User: How does a small helical protein grip a site made mostly of loops, where positive charges and exposed backbone lie among a few hydrophobic side chains? The target is an ASCH domain-containing protein from Mycobacteriaceae, and the binder is a 93-residue minibinder.

Target sequence: MRSSSGLRSPFPRDADGGRPPDHGAEPAGRSVGPRGLIVRDPYASKLLNGEKIWEIRGRPTQIRGPVVIVKQGTGKAYGIANLVRVLGPLDLDDLVTSPEVPPEERDELRRDGLPYLKTYAYVFTSPQWFEHPMSYRHPNGAVTWVRLPDLDLDDVEWLRS

Starting binder: MKEYQKRFQKLLKERGGAKTKKKFAKVVKEFLERERARGIEKSGLFPDILSYLLNEINKKFPDVKEELEKLNEKLDNVTMEEFIKEVEKILSQ

The predicted pose of the binder on its target:
Amino acid sequence: MRSSSGLRSPFPRDADGGRPPDHGAEPAGRSVGPRGLIVRDPYASKLLNGEKIWEIRGRPTQIRGPVVIVKQGTGKAYGIANLVRVLGPLDLDDLVTSPEVPPEERDELRRDGLPYLKTYAYVFTSPQWFEHPMSYRHPNGAVTWVRLPDLDLDDVEWLRS
Amino acid sequence: MKEYQKRFQKLLKERGGAKTKKKFAKVVKEFLERERARGIEKSGLFPDILSYLLNEINKKFPDVKEELEKLNEKLDNVTMEEFIKEVEKILSQ
Repeated sequence: MRSSSGLRSPFPRDADGGRPPDHGAEPAGRSVGPRGLIVRDPYASKLLNGEKIWEIRGRPTQIRGPVVIVKQGTGKAYGIANLVRVLGPLDLDDLVTSPEVPPEERDELRRDGLPYLKTYAYVFTSPQWFEHPMSYRHPNGAVTWVRLPDLDLDDVEWLRS
Repeated sequence: MKEYQKRFQKLLKERGGAKTKKKFAKVVKEFLERERARGIEKSGLFPDILSYLLNEINKKFPDVKEELEKLNEKLDNVTMEEFIKEVEKILSQ
């Protein structure tokens, strides 16, 4: 299990990376519902299959816990995973040697290098597919994170293994 | 490579590689103005796109790395116009 010790000394505040609210998420004063992270396929599917443990981003986040996975461009949510840690900044070698990154994504990184000035890994565990993709209403001005007020996790059917 | 990254590299090539800081700042501005027409500010990728652009500047002009890192810490709270202005400032020196 990766703990807060995966962050470098420039992050003295262990769990959060020191960011206030509104990091592309809208945590306060909004409609309730789980948070969704927009991920591009094929990596959204790989994350839900457990093939991808690290989702690579250019910004840290304070968000932790259950995260609904939304496939970019579909208007639908496909499953959930638990965001347990944010690692970074990471070097290219950290990423291309990590089995937590799928082989084809490692190949992309070797070919193209790091895409961001500072690169972070969102660490996911316990991915689970929904039985059926669930439509959601995409909010105006949505960013990396969305709230999904119409999604009730107590009523979802889960894909059995 | 993401589609916006491909578009940036194509524009950079069309502008002769933007071999000076001044030319590079112009390409960054032109790119962002084109991407605004595509809705970039509301795409969910905006802060990552800005971080990508800072990384491209750092690859070409590593002498301004520290100023780029300072700007990178502000990306969640910067408008497109503020970002362009800061990049022009960094690359004017």

Reply: Every structure and effect described here comes from computation rather than measurement. At the start, the binder's third helix lies along target P115, Y116 and L117, while binder E73 and D76 form salt bridges with target K118 and R59, respectively. Each variant is compared with the parent sequence, the best design so far.

User: What happens with G44N and N72E?

Reply: Predicted affinity decreases sharply, so the parent stays. Binder G44, in a loop, hydrogen-bonds through its backbone to target T144, while N72 on helix 4 bonds to target R59 and rests against L117. The variant has no reliable placement, and neither substitution can be singled out.

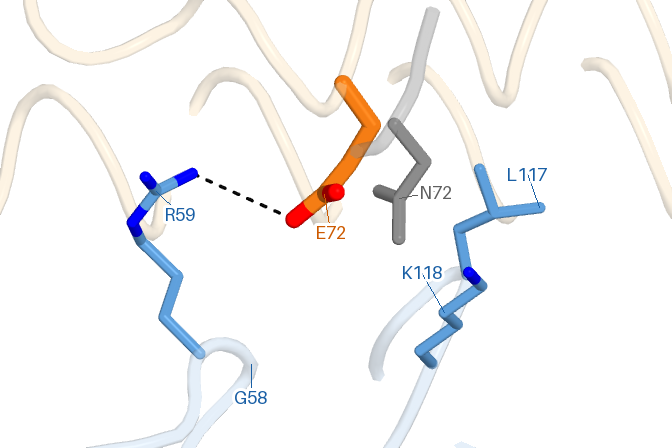
N72E near target G58, R59, L117 and K118, with the old side chain gray, the new one orange and target residues blue. Dashes in these pictures mark polar contacts in a single prediction; the text follows the consensus of the predictions, so the two can differ.

User: And N58M with N72V?

Reply: The modelled interaction gets much weaker. Both asparagines, on helices 3 and 4, touch target L117, yet hydrophobic replacements yield no dependable complex. Being next to a leucine is apparently not reason enough to make a position nonpolar.

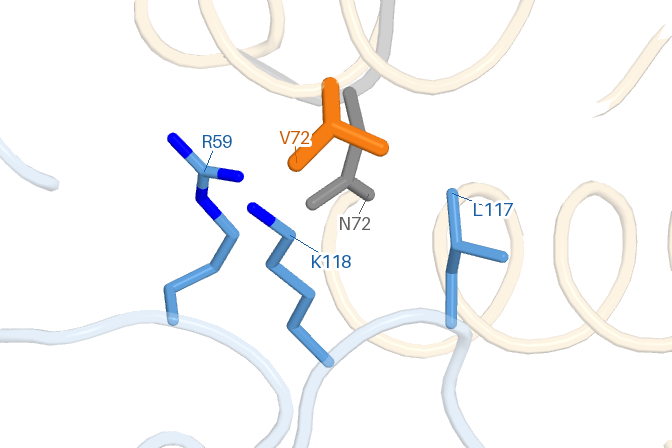
N72V laid onto the parent's pose, beside target R59, L117 and K118.

User: What does S43D do?

Reply: Predicted affinity increases, and this becomes the parent sequence. The loop serine only grazes target A142, whereas aspartate forms a salt bridge with target R40 and a hydrogen bond to Q72. A carboxylate suits both partners, which plausibly explains the gain. Binder D48 also picks up contact with target R57.

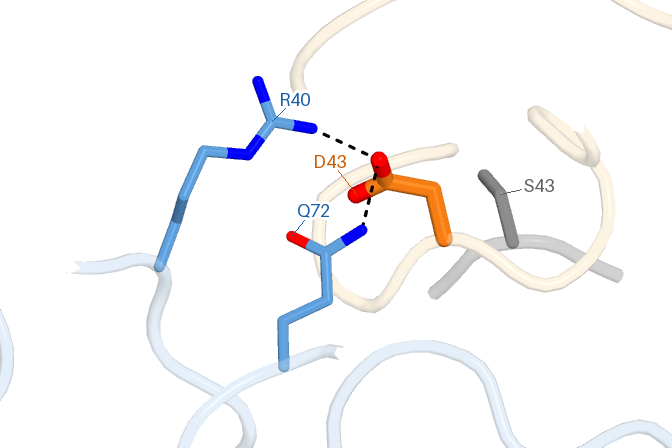
S43D with target R40 and Q72.

User: How about N55F?

Reply: It greatly weakens the modelled interaction, leaving no trustworthy pose. On helix 3, N55 hydrogen-bonds to the backbone of target L114 and nestles against P115, Y116 and L117. Phenylalanine cannot supply that bond and may be too bulky for the space.

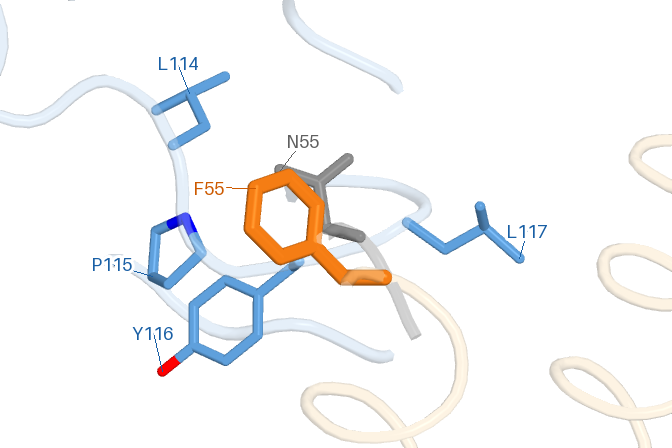
N55F beside target L114, P115, Y116 and L117.

User: What about K42A with P47S?

Reply: Predicted affinity decreases. In the loop, A42 trades lysine's faint contacts for a backbone hydrogen bond to target H138. On helix 3, S47 bonds to target T144, where proline lay against V143. However, binder D43 loses its bridge to target R40, and binder S51 its bonds to target L117. These losses seem to outweigh the new bonds.

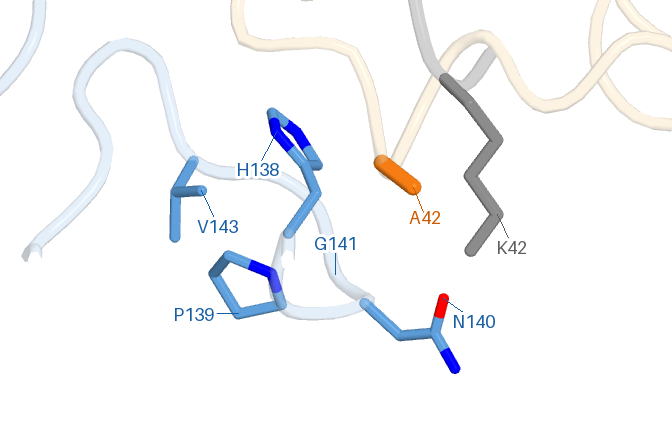
K42A near target H138, P139, N140, G141 and V143.

User: And S51A together with N58E?

Reply: There is a large drop in predicted affinity, and the binder's position becomes uncertain. In the parent, these helix 3 residues both meet target L117, S51 through hydrogen bonds to its backbone and N58 through packing. Alanine removes a hydroxyl and glutamate brings charge beside a leucine, so either could be responsible.

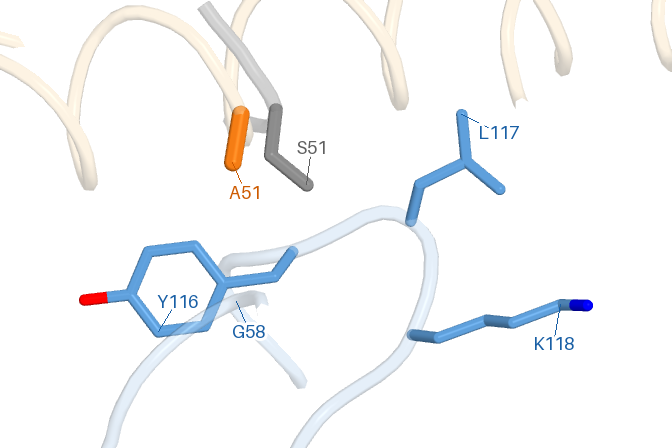
S51A among target G58, Y116, L117 and K118.

User: How does D43V fare?

Reply: The modelled interaction gets weaker. Valine sits against target Q72 and G73 but cannot reproduce aspartate's salt bridge or side-chain hydrogen bond. Binder D48 and S51 also lose their bonds to the target backbone, and binder K2 approaches the like-charged target R40, so the cost may extend beyond the loop.

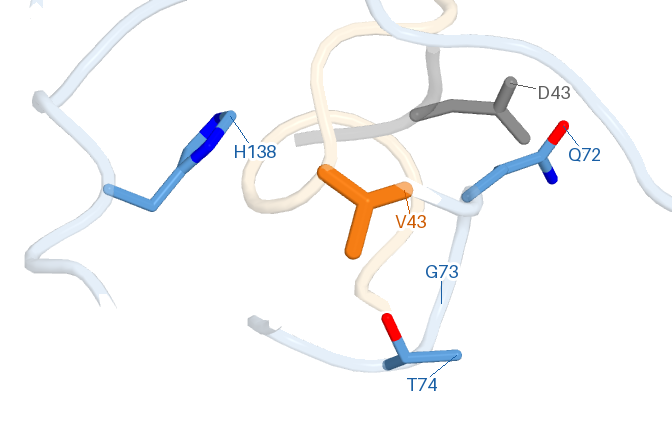
D43V near target Q72, G73, T74 and H138, with the parent laid onto the new pose.

User: What about D48V?

Reply: Predicted affinity falls steeply, with no convincing complex. From helix 3, D48 forms a salt bridge with target R57, bonds to the backbone of G58 and touches Y116. Valine's side chain can make neither polar interaction, which probably accounts for the loss.

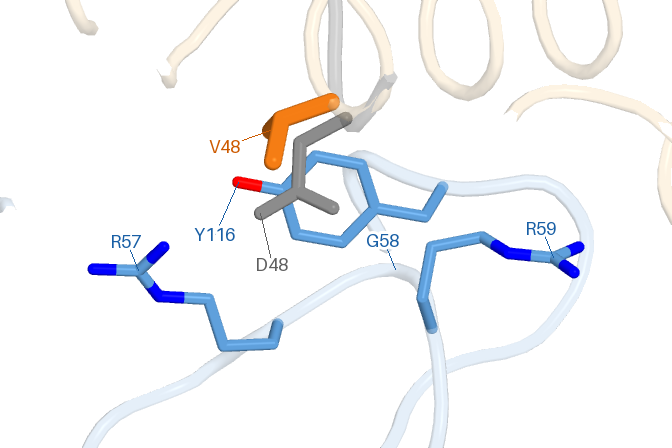
D48V laid onto the parent's pose, with target R57, G58, R59 and Y116.

User: What comes of combining L45N, N72H and M80Y?

Reply: The modelled interaction weakens, and the binder shifts. On helix 3, L45 lies against target R40 and R57, while N45 instead bonds to the backbone of target T144 and W145. Binder H72 touches target L117 and K118 but lacks asparagine's bond to R59. Position 80, on helix 5, makes no lasting contact either way. The shift may be the problem, as it costs the bridge to target R40 and the bond to target G58.

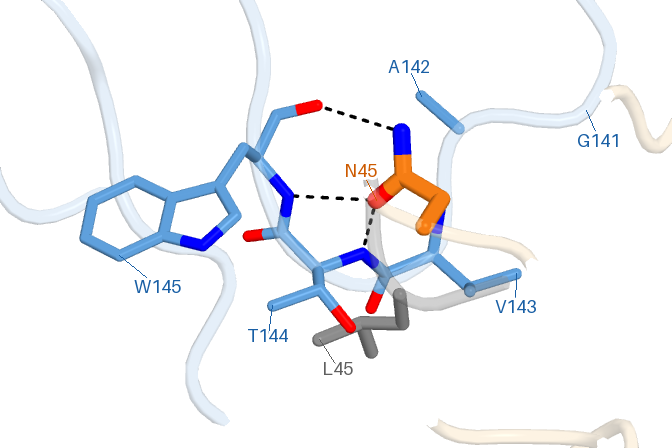
L45N beside target G141 through W145, with the parent laid onto the new pose.

User: And E73S with D76L?

Reply: Predicted affinity decreases greatly, and no reliable pose emerges. Binder E73 on helix 4 and D76 in the following loop pair with target K118 and R59. Removing both acids likely strips away useful charge complementarity, though their separate contributions are unknown.

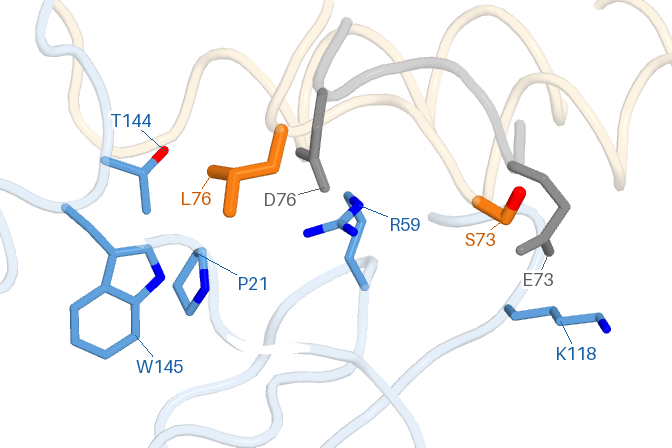
E73S and D76L with target R59, K118, T144 and W145.

User: What do K42Y, D43W and D48E do together?

Reply: They make the modelled interaction far weaker, without a credible placement. Binder K42 only brushes the target, but D43 and D48 form salt bridges with target R40 and R57. Two aromatics may crowd the loop, and glutamate keeps the charge at 48 while changing its reach. The effects cannot be separated.

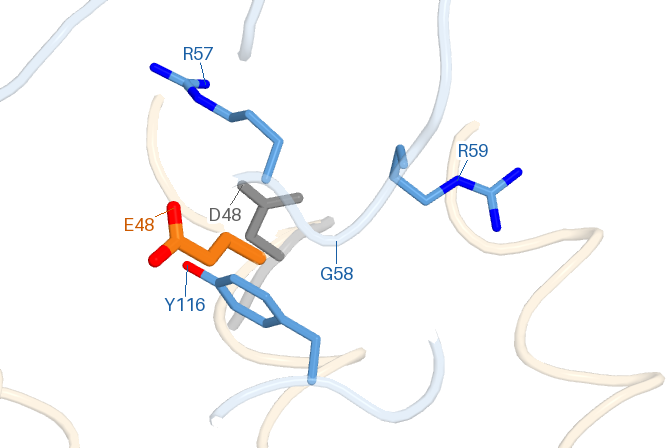
D48E laid onto the parent's pose, near target R57, G58, R59 and Y116.

User: How about E41D, K42R and G44Y?

Reply: Predicted affinity goes down. In this loop, position 41 remains marginal and R42 finds no steady partner. Binder G44 has backbone bonds to target V143 and T144, whereas tyrosine merely skims T144, and the bridge to target R40 disappears. The loop may need glycine's small size or flexibility.

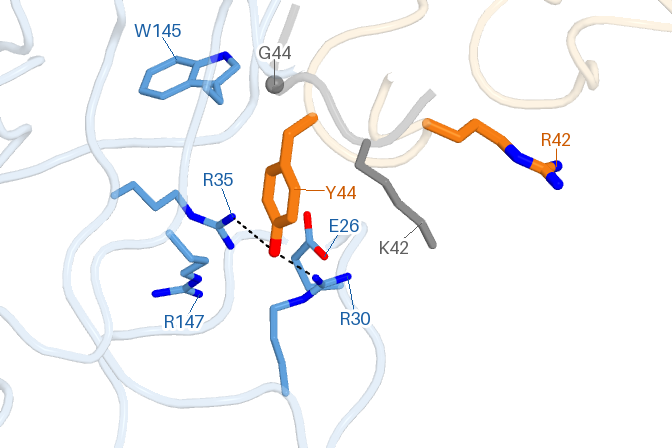
G44Y and K42R with target E26, R30, R35, W145 and R147, the parent laid onto the new pose.

User: What is the effect of P47F?

Reply: The modelled interaction is weaker. Proline touches target V143, while phenylalanine leans on target R59, and binder E69 loses contact with target K118. An aromatic ring can stack on arginine, but its bulk may fit poorly here.

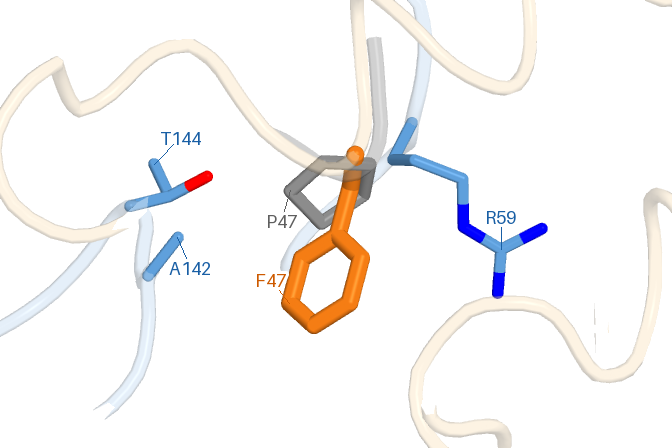
P47F near target R59, A142 and T144, with the parent laid onto the new pose.

User: And G44T?

Reply: Predicted affinity decreases. Threonine lightly touches target G141 and A142, giving up glycine's backbone bonds, and binder D43 again loses target R40. As a lone substitution, it supports the idea that this loop position favors glycine.

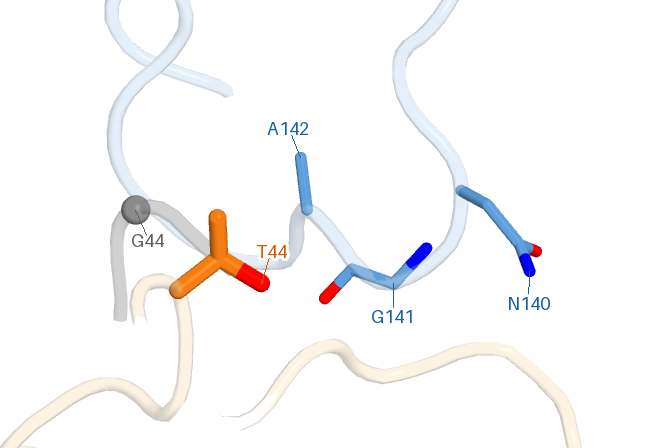
G44T beside target N140, G141 and A142, with the parent laid onto the new pose.

User: What happens with V28I and P47G?

Reply: The modelled interaction gets stronger, and both substitutions join the parent sequence. Position 28, on helix 2, has no steady target contact before or after, and G47 keeps only a trace of proline's contact with target V143. The binder shifts, and its E41 gains packing and a backbone-to-backbone bond with target G141. Removing the proline ring may permit this, but V28I could contribute too. The bridge to target R40 and binder D48's contacts with target R57 and G58 are lost, so they appear dispensable in this pose.

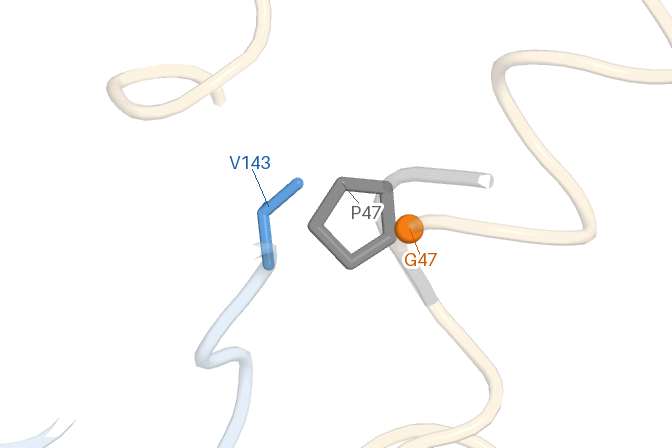
P47G and target V143, with the parent laid onto the new pose.

User: What about L45E, V78I and S92N?

Reply: Predicted affinity increases, so all three are carried forward. Binder E45 lies against target Q72, as leucine does in the parent. Loop residue I78 adds a faint touch of target G141 to valine's with V143, and position 92, on helix 5, has no steady contact. These small differences do not explain the gain.

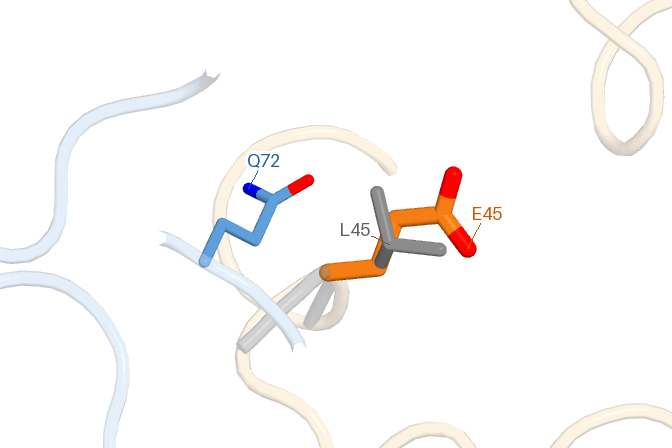
L45E beside target Q72.

User: How do Q5M, F24M and N58F fare?

Reply: The modelled interaction becomes much weaker. M5 on helix 1 newly reaches target P115, F58 retains contact with target L117, and position 24 on helix 2 stays out of the interface. The binder moves, losing backbone bonds to target G141 and G73. Altered packing within the binder could also play a part.

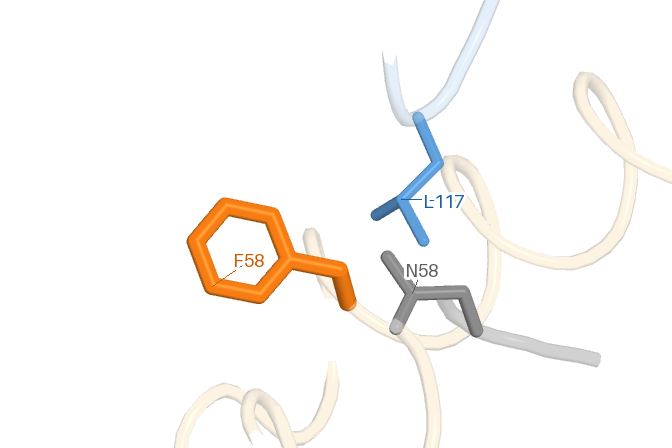
N58F against target L117.

User: And K42N, E45P and N72H?

Reply: Predicted affinity drops sharply, and the binder docks differently. N42 loses lysine's faint contacts, and P45 leaves target Q72 to graze V143, T144 and W145. Binder H72 exchanges a bond to the backbone of target G58 for packing against L117 and K118. Proline may constrain the start of helix 3, but its role is not isolated.

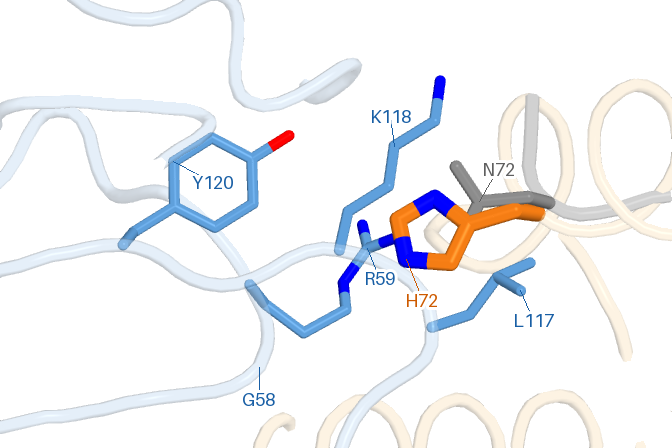
N72H near target G58, R59, L117, K118 and Y120, with the parent laid onto the new pose.

User: Which design is best overall, and what does this target want?

Reply: The best carries V28I, S43D, L45E, P47G, V78I and S92N. Its interface is confidently modelled, with predicted affinity far above the start.

Final binder: MKEYQKRFQKLLKERGGAKTKKKFAKVIKEFLERERARGIEKDGEFGDILSYLLNEINKKFPDVKEELEKLNEKLDNITMEEFIKEVEKILNQ

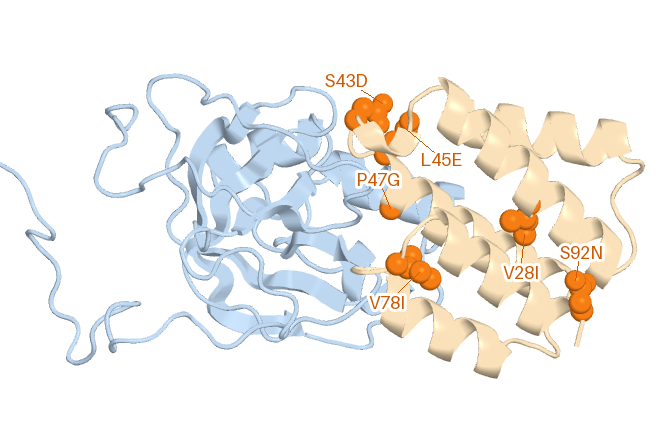
The final complex, with the target pale blue, the binder pale orange and side chains that differ from the start as orange spheres.

The predictions favor compact polar residues facing the target's loops. Binder N55 and N72 bond to the backbone of target P115 and G58, while binder S51, L54 and N58 cover target Y116 and L117. Binder F46 and L75 add hydrophobic packing on target V143 and R59, respectively.

They also favor aspartate at binder positions 43, 48 and 76. In the final pose, D76 pairs with target R59, D48 bonds to target Q72, and the backbones of binder E41 and D43 bond to target G141 and G73. Glycine is preferred at binder position 44 and, alongside V28I, at 47.

They disfavor phenylalanine at binder positions 47 or 55, valine at 43 or 48, and removing the acids at 73 and 76 together. Every variant replacing N72 also fares worse, though always with other substitutions. A new contact is best judged against what the rest of the interface gives up to make it.